# Nanobody variants against a Paenibacillus DUF4183 domain-containing protein

The starting design is a nanobody that lays CDR3 across strands of its target, a DUF4183 domain-containing protein from Paenibacillus.

Target: MRLKRKKRIRKTKHSGSLRILQAKTAVFVTFSDGIRRIYRNRDQDPSYGRVRIPDPRTVSYMNLFVNAVLQPSSVYRVSRGKLRLRSPELPEKGVPIMLQFVTILGKHSRGCRGRKTATTCRSPHKVR

Starting design: QVQLVESGGGLVQAGGSLRLSCAASGFTFRILSAAWFRRAPGKEREFVAAIRGSDGKTYYTDSVKGRFTISRDHAKNTVSLQMNSLRPEDTAVYYCARFVLVTVGGITSLSAYWGQGTRVTVSA

Predicted structure:
């Protein structure tokens, strides 16, 4: 992820405003055939967009939903371009499988609180 | 406002046929992927049939293959389930489900919309 935080001085002094966190989501959606445990980018249902499964280390968190039920992390593995189901039971044929990848981004504003003759502002910071 | 309304249920003799319909009322979106589920008395809801939105590929639970056909009409925004050679074991309330991506506060989820169900009773 590209760093938004800068080390350079923004010639700002503290003048706080509320920090607003943003979330960005990518979702991989497919439907079970009742027999496969491995799903790849090509299994994405195009009617739900064109999403490639990212490396999980590049997102803030992920969730797997099977038939709208959140799955514990112990029953699946994700790597770039691949989902592997490891649960004892396979999803019933036809039910939706959705991987949700959420990245939390820092968005904040720094106000300037000027002294009489000077105005200084503080830089924002990134949240992961 | 979107609502899913199933219709076409009723009482039928074994060996008969029924056609269920699932209409989306309201103006919001095209439903691309849809499924039928059923709940028999005393049992949990089970999958019956689905149609994949992108290419129309169909999926069926084994007990209904060859007897049931799922189809859709994009112009009417409806999904249908043709049920032939009905058996007493097909007796259930049948539910239409449609799956739509919804984004709230930057979080995107797959939401399921369900109808209220239509009752199918197959007498011996």
């Amino acid at each position: 992820m590209r760093l938004k935080r800068k080390k350079r001085i923004r010639k700002t002094k503290h003048s706080g405003s509320l920090r607003i966190l943003q979330a960005k989501t990518a979702v991989f959606v497919t439907f079970s055939d009742g027999i496969r445990r491995i799903y790849r980018n090509r299994d994405q249902d195009p009617s739900y967009g064109r999403v490639r499964i990212p490396d999980p280390r590049t997102v803030s968190y992920m969730n797997l939903f099977v038939n709208a039920v959140l799955q514990p992390s112990s029953v699946y593995r994700v790597s770039r371009g691949k989902l592997r189901l490891r649960s004892p039971e396979l999803p019933e044929k036809g039910v939706p499988i959705m991987l949700q990848f959420v990245t939390i981004l820092g968005k904040h504003s720094r106000g300037c609180r000027g002294r009489k003759t000077a105005t200084t502002c503080r830089s924002p910071h990134k949240v992961r | 406002q979107v609502q899913l309304v199933e219709s076409g249920g009723g009482l039928v003799q074994a060996g008969g046929s029924l056609r269920l319909s699932c209409a989306a009322s309201g103006f919001t979106f095209r439903i691309l992927s849809a499924a039928w589920f059923r709940r028999a008395p005393g049992k949990e809801r089970e999958f019956v049939a689905a149609i994949r939105g992108s290419d129309g590929k169909t999926y069926y639970t084994d007990s209904v293959k060859g007897r049931f056909t799922i189809s859709r009409d994009h112009a009417k925004n409806t999904v249908s389930l043709q049920m032939n050679s009905l058996r007493p074991e097909d007796t259930a309330v049948y539910y239409c489900a449609r799956f739509v991506l919804v984004t709230v506060g930057g979080i995107t989820s797959l939401s399921a919309y369900w109808g209220q169900g239509t009752r199918v009773t197959v007498s011996a």

Numbering is sequential along each chain, not by antibody convention. Binder Gly106 and Thr108 make backbone hydrogen bonds with target Thr25, while CDR1 and CDR2 meet the target's Asp45–Tyr48 loop. All structures and outcomes are computed, without experimental confirmation. Each variant edits the parent, the best binder design so far.

## Isoleucine 107 to threonine, serine 109 to glycine

Ile107 rests against target Ala23 and Val102; Ser109 grazes target Met98 and Gln100. Predicted binding falls far below the parent's. No reliable pose emerges; reduced hydrophobic contact or a looser CDR3 could be responsible.

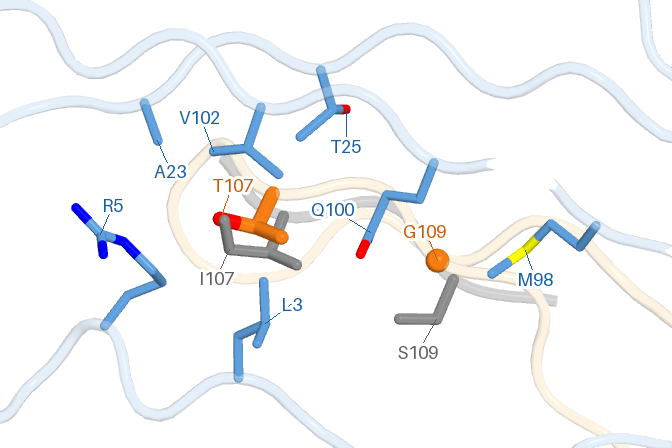
Isoleucine 107 to threonine and serine 109 to glycine (old gray, new orange), with target Ala23, Met98, Gln100 and Val102 (blue). In every panel, a dashed line is a polar contact in that particular model; the text follows the consensus of the predictions, so the two can differ.

## Tyrosine 59 to glutamine

In CDR2, Tyr59 lies against target Lys93 and Gly94. Modelled engagement improves greatly, and this variant becomes the parent. Gln59 makes no steady contact, but binder Gly53 and Ser54 gain backbone hydrogen bonds to target Ser47. Removing the ring may let CDR2 settle closer.

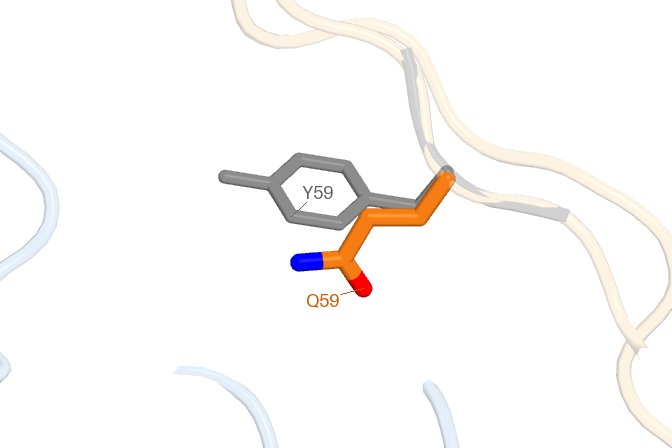
Tyrosine 59 to glutamine, with the old binder overlaid on the new pose.

## Serine 54 to phenylalanine, leucine 101 to arginine, glycine 105 to arginine

Ser54 hydrogen-bonds to target Ser47, Leu101 contacts target Val27 and Tyr48, and Gly105 brushes target Ala23. Against the parent, the prediction is far worse. The binder cannot be placed confidently. Charge on a hydrophobic patch is one plausible cause, though no edit is isolated.

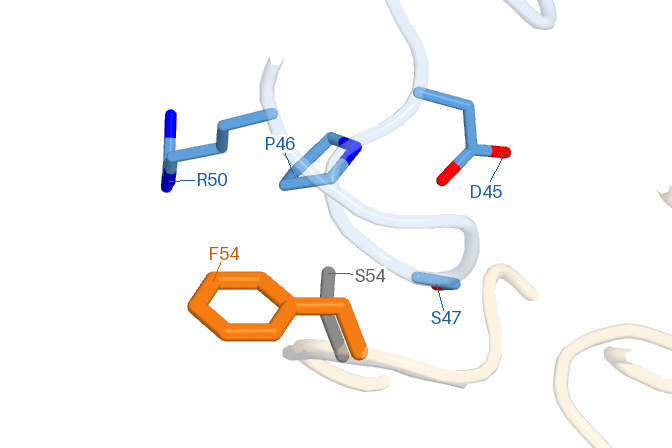
Serine 54 to phenylalanine, overlaid on the parent's pose beside target Asp45, Pro46 and Ser47.

## Glycine 53 to leucine, isoleucine 107 to valine

Gly53 makes a backbone hydrogen bond to target Ser47, and Ile107 touches target Val102. Predicted binding roughly matches the parent, which is retained. Val107 keeps its contact. The pose shifts and position 53 loses its bond, perhaps offset by new CDR1 contacts with target Val29 and Tyr48.

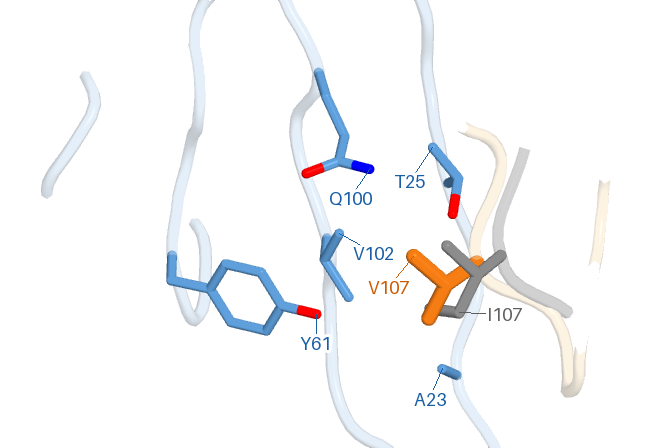
Isoleucine 107 to valine, with target Ala23 and Val102.

## Isoleucine 107 to leucine, alanine 112 to leucine

Ile107 meets target Val102, while Ala112, also in CDR3, has no steady partner. The computed outcome is a large loss of engagement. Without a dependable pose, altered branching at 107 and added bulk at 112 both remain possible explanations.

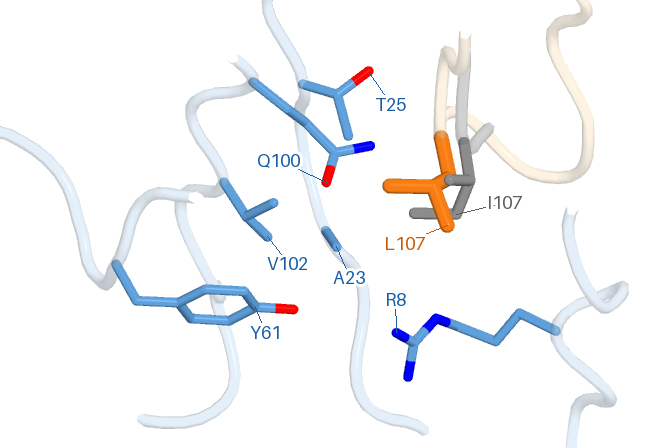
Isoleucine 107 to leucine, with target Ala23, Tyr61 and Val102.

## Glycine 53 to proline, threonine 108 to isoleucine

Gly53 bonds to target Ser47. Thr108 lies on target Thr25 and Val27, with backbone hydrogen bonds to target Thr25 and Gln100. The variant is predicted to be worse than the parent. The pose shifts and the Ser47 and Thr25 bonds disappear, possibly because proline constrains CDR2.

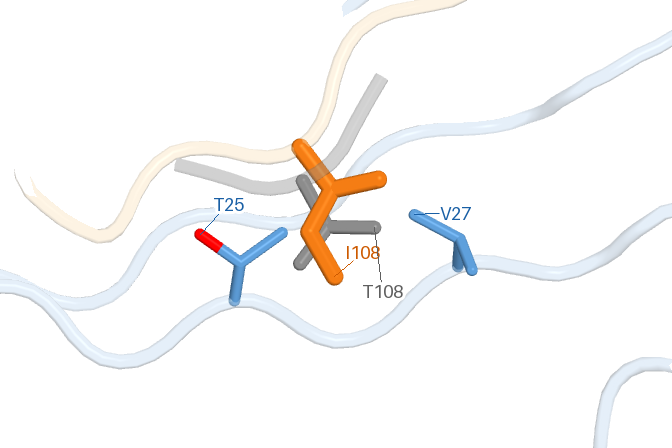
Threonine 108 to isoleucine, with target Thr25 and Val27.

## Threonine 108 to isoleucine

Thr108, on target Thr25 and Val27, now changes alone. Modelled binding is about level with the parent, which stays. Ile108 loses the Thr25 bond but keeps its packing and its bond to target Gln100. The preceding loss therefore probably involves binder Pro53.

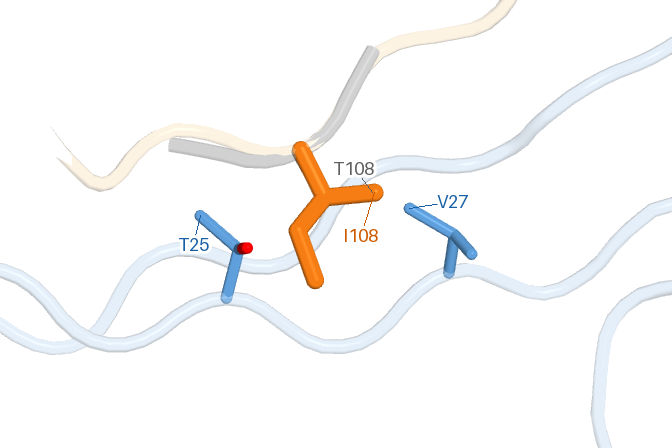
Threonine 108 to isoleucine beside target Thr25 and Val27.

## Serine 54 to histidine, serine 109 to tyrosine, alanine 112 to methionine

Ser54 bonds to target Ser47, Ser109 skims target Met98 and Gln100, and Ala112 lacks steady contact. Predicted engagement drops sharply. Met112 reaches target Pro96, but His54 keeps only the backbone bond to Ser47, and binder Gly53 loses its own. A disturbed CDR2 may outweigh the added packing.

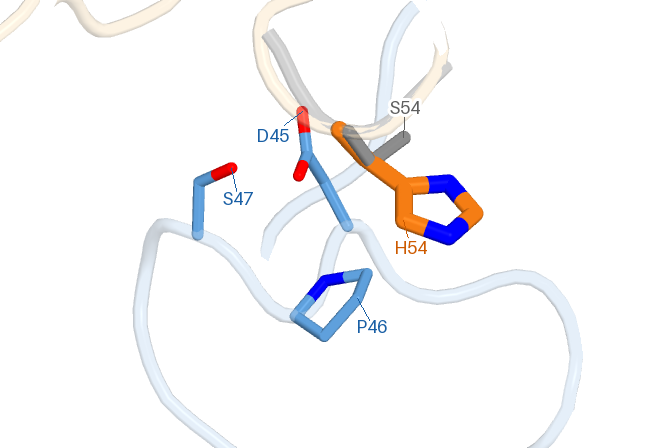
Serine 54 to histidine near target Asp45, Pro46 and Ser47, with the old binder overlaid on the new pose.

## Alanine 34 to aspartate, leucine 110 to methionine

Ala34 in CDR1 has no steady partner; Leu110 in CDR3 touches target Tyr48, Pro96 and Met98. The prediction is better than the parent's, and both edits carry forward. In a shifted pose, Met110 spans target Phe65, Asn67, Ala68, Pro96, Ile97 and Met98. Its flexible chain plausibly suits this largely nonpolar surface, although Asp34, without steady contact, could contribute indirectly.

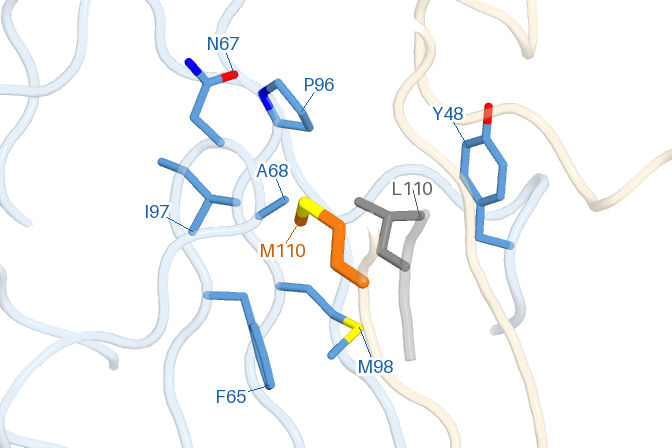
Leucine 110 to methionine, with target Tyr48, Phe65, Pro96 and Met98.

## Arginine 52 to leucine, threonine 108 to arginine, serine 111 to asparagine

Arg52 now rests on target Phe31, Thr108 on target Thr25 and Val27, and Ser111 lightly on target Ala68. Computed binding shows a large loss relative to the parent. The pose is uncertain; a long, charged residue at 108 may fit the strand poorly.

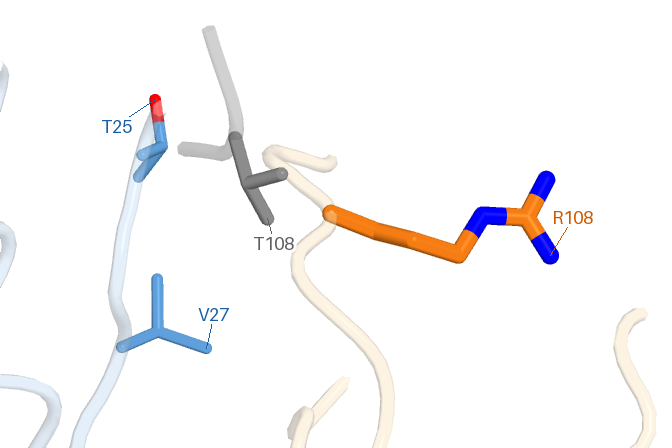
Threonine 108 to arginine, overlaid on the parent's pose beside target Thr25 and Val27.

## Methionine 110 to tryptophan

Met110 occupies the patch around target Phe65, Pro96 and Met98. Expected engagement is far poorer. No trustworthy pose remains, suggesting that the rigid indole is too bulky for this site.

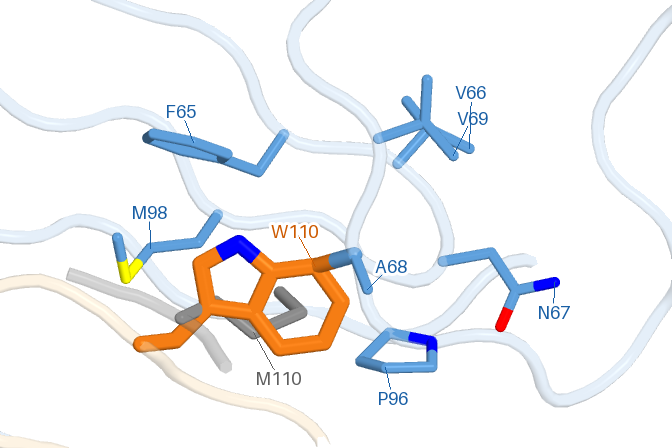
Methionine 110 to tryptophan, with target Phe65, Asn67, Pro96 and Met98.

## Arginine 52 to leucine, glycine 53 to histidine, threonine 108 to tyrosine

Arg52 contacts target Phe31, Gly53 grazes target Tyr48, and Thr108 bonds to target Thr25 and Gln100. The variant is modelled as far worse than the parent. Its placement is unresolved. Both variants carrying Leu52 fare badly, hinting that the arginine matters, but both also alter position 108.

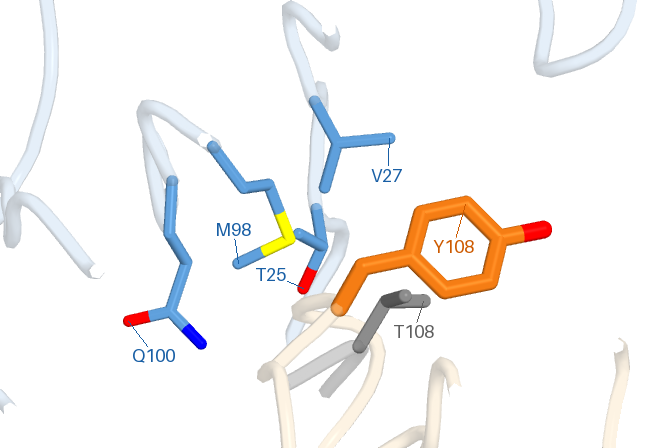
Threonine 108 to tyrosine, overlaid on the parent's pose near target Thr25, Val27 and Gln100.

## Serine 33 to tryptophan, serine 109 to valine

Ser33 in CDR1 brushes target Pro96, and Ser109 hydrogen-bonds to target Gln100. Predicted binding falls below the parent's. Trp33 covers target Gly94 through Pro96 and Val109 meets target Phe65, but the Gln100 bond goes and binder Phe99 leaves Pro96. These losses may outweigh the new packing.

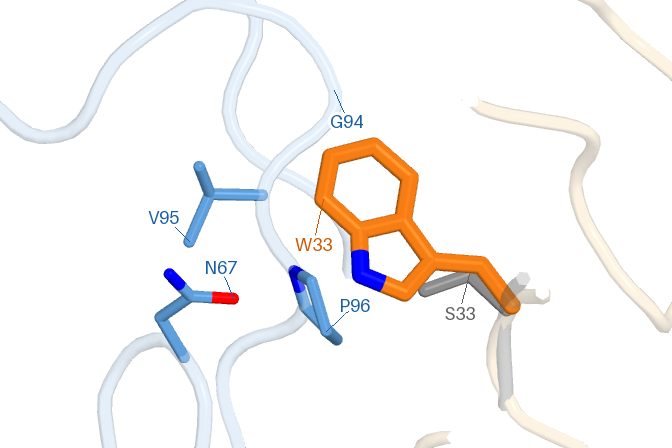
Serine 33 to tryptophan, with target Gly94, Val95 and Pro96.

## Serine 54 to threonine, threonine 108 to tyrosine

Ser54 now bonds to target Asp45 and Tyr48, and Thr108 to target Thr25 and Gln100. Modelled engagement declines. Thr54 bonds to target Ser47 instead, and binder positions 106 and 108 lose their backbone bonds to Thr25, suggesting a loosened hold on that strand.

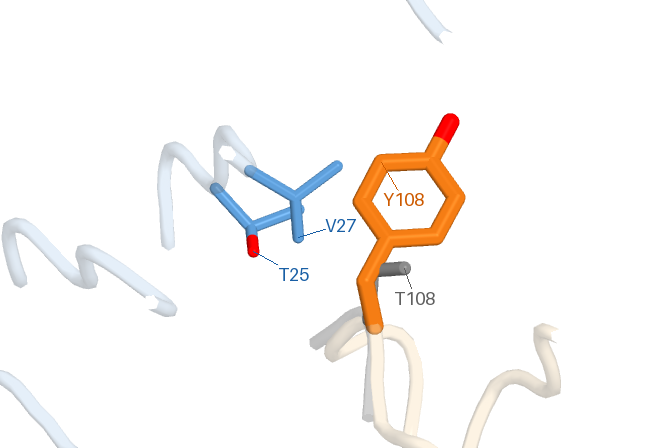
Threonine 108 to tyrosine, with target Thr25 and Val27.

## Arginine 30 to proline, serine 33 to glutamine, serine 111 to threonine

Arg30 in CDR1 leans on target Tyr48; Ser33 and Ser111 lightly touch target Pro96 and Ala68, respectively. The prediction improves on the parent, and all three edits are kept. Pro30 and Thr111 preserve the earlier contacts, while Gln33 packs against Pro96 and hydrogen-bonds to the backbone of target Gly94. Glutamine's reach may help, though its contribution is not isolated.

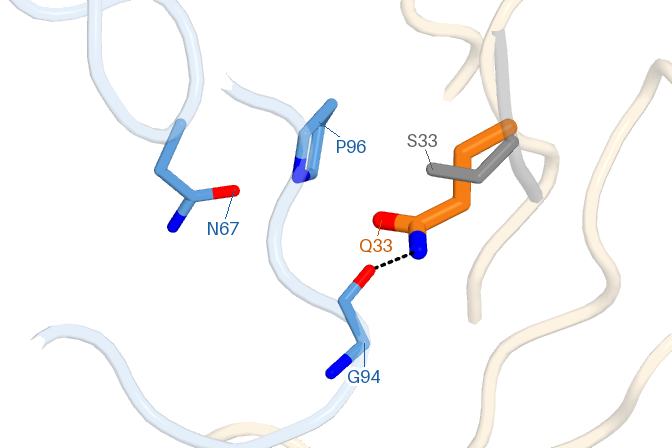
Serine 33 to glutamine, with target Asn67, Gly94 and Pro96.

## The resulting design and its interface

The best design carries Pro30, Gln33, Asp34, Gln59, Met110 and Thr111. It has a confidently modelled interface and is predicted to bind far better than the start.

Final design: QVQLVESGGGLVQAGGSLRLSCAASGFTFPILQDAWFRRAPGKEREFVAAIRGSDGKTQYTDSVKGRFTISRDHAKNTVSLQMNSLRPEDTAVYYCARFVLVTVGGITSMTAYWGQGTRVTVSA

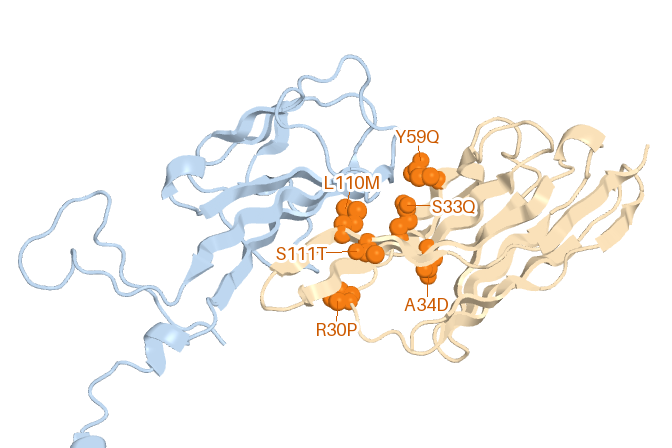
The final complex, with the target pale blue, the binder pale orange and changed side chains as orange spheres.

The predictions favor a CDR3 held to target Thr25 and Gln100 by backbone hydrogen bonds. Branched side chains suit this stretch: isoleucine or valine at binder position 107, and threonine or isoleucine at 108. Serine at 109 adds a hydrogen bond, and flexible methionine at 110 covers the patch around target Phe65 and Met98.

Elsewhere on the binder, they favor CDR1 against target Tyr48, Gln33 reaching target Gly94, Arg52 on target Phe31, small polar Ser54 beside target Asp45, and glutamine over tyrosine at 59. Tryptophan at 110 is the clearest thing to avoid. Leucine at 52, proline at 53, larger residues at 54, and arginine or tyrosine at 108 also look unfavorable, though each appears only alongside other edits.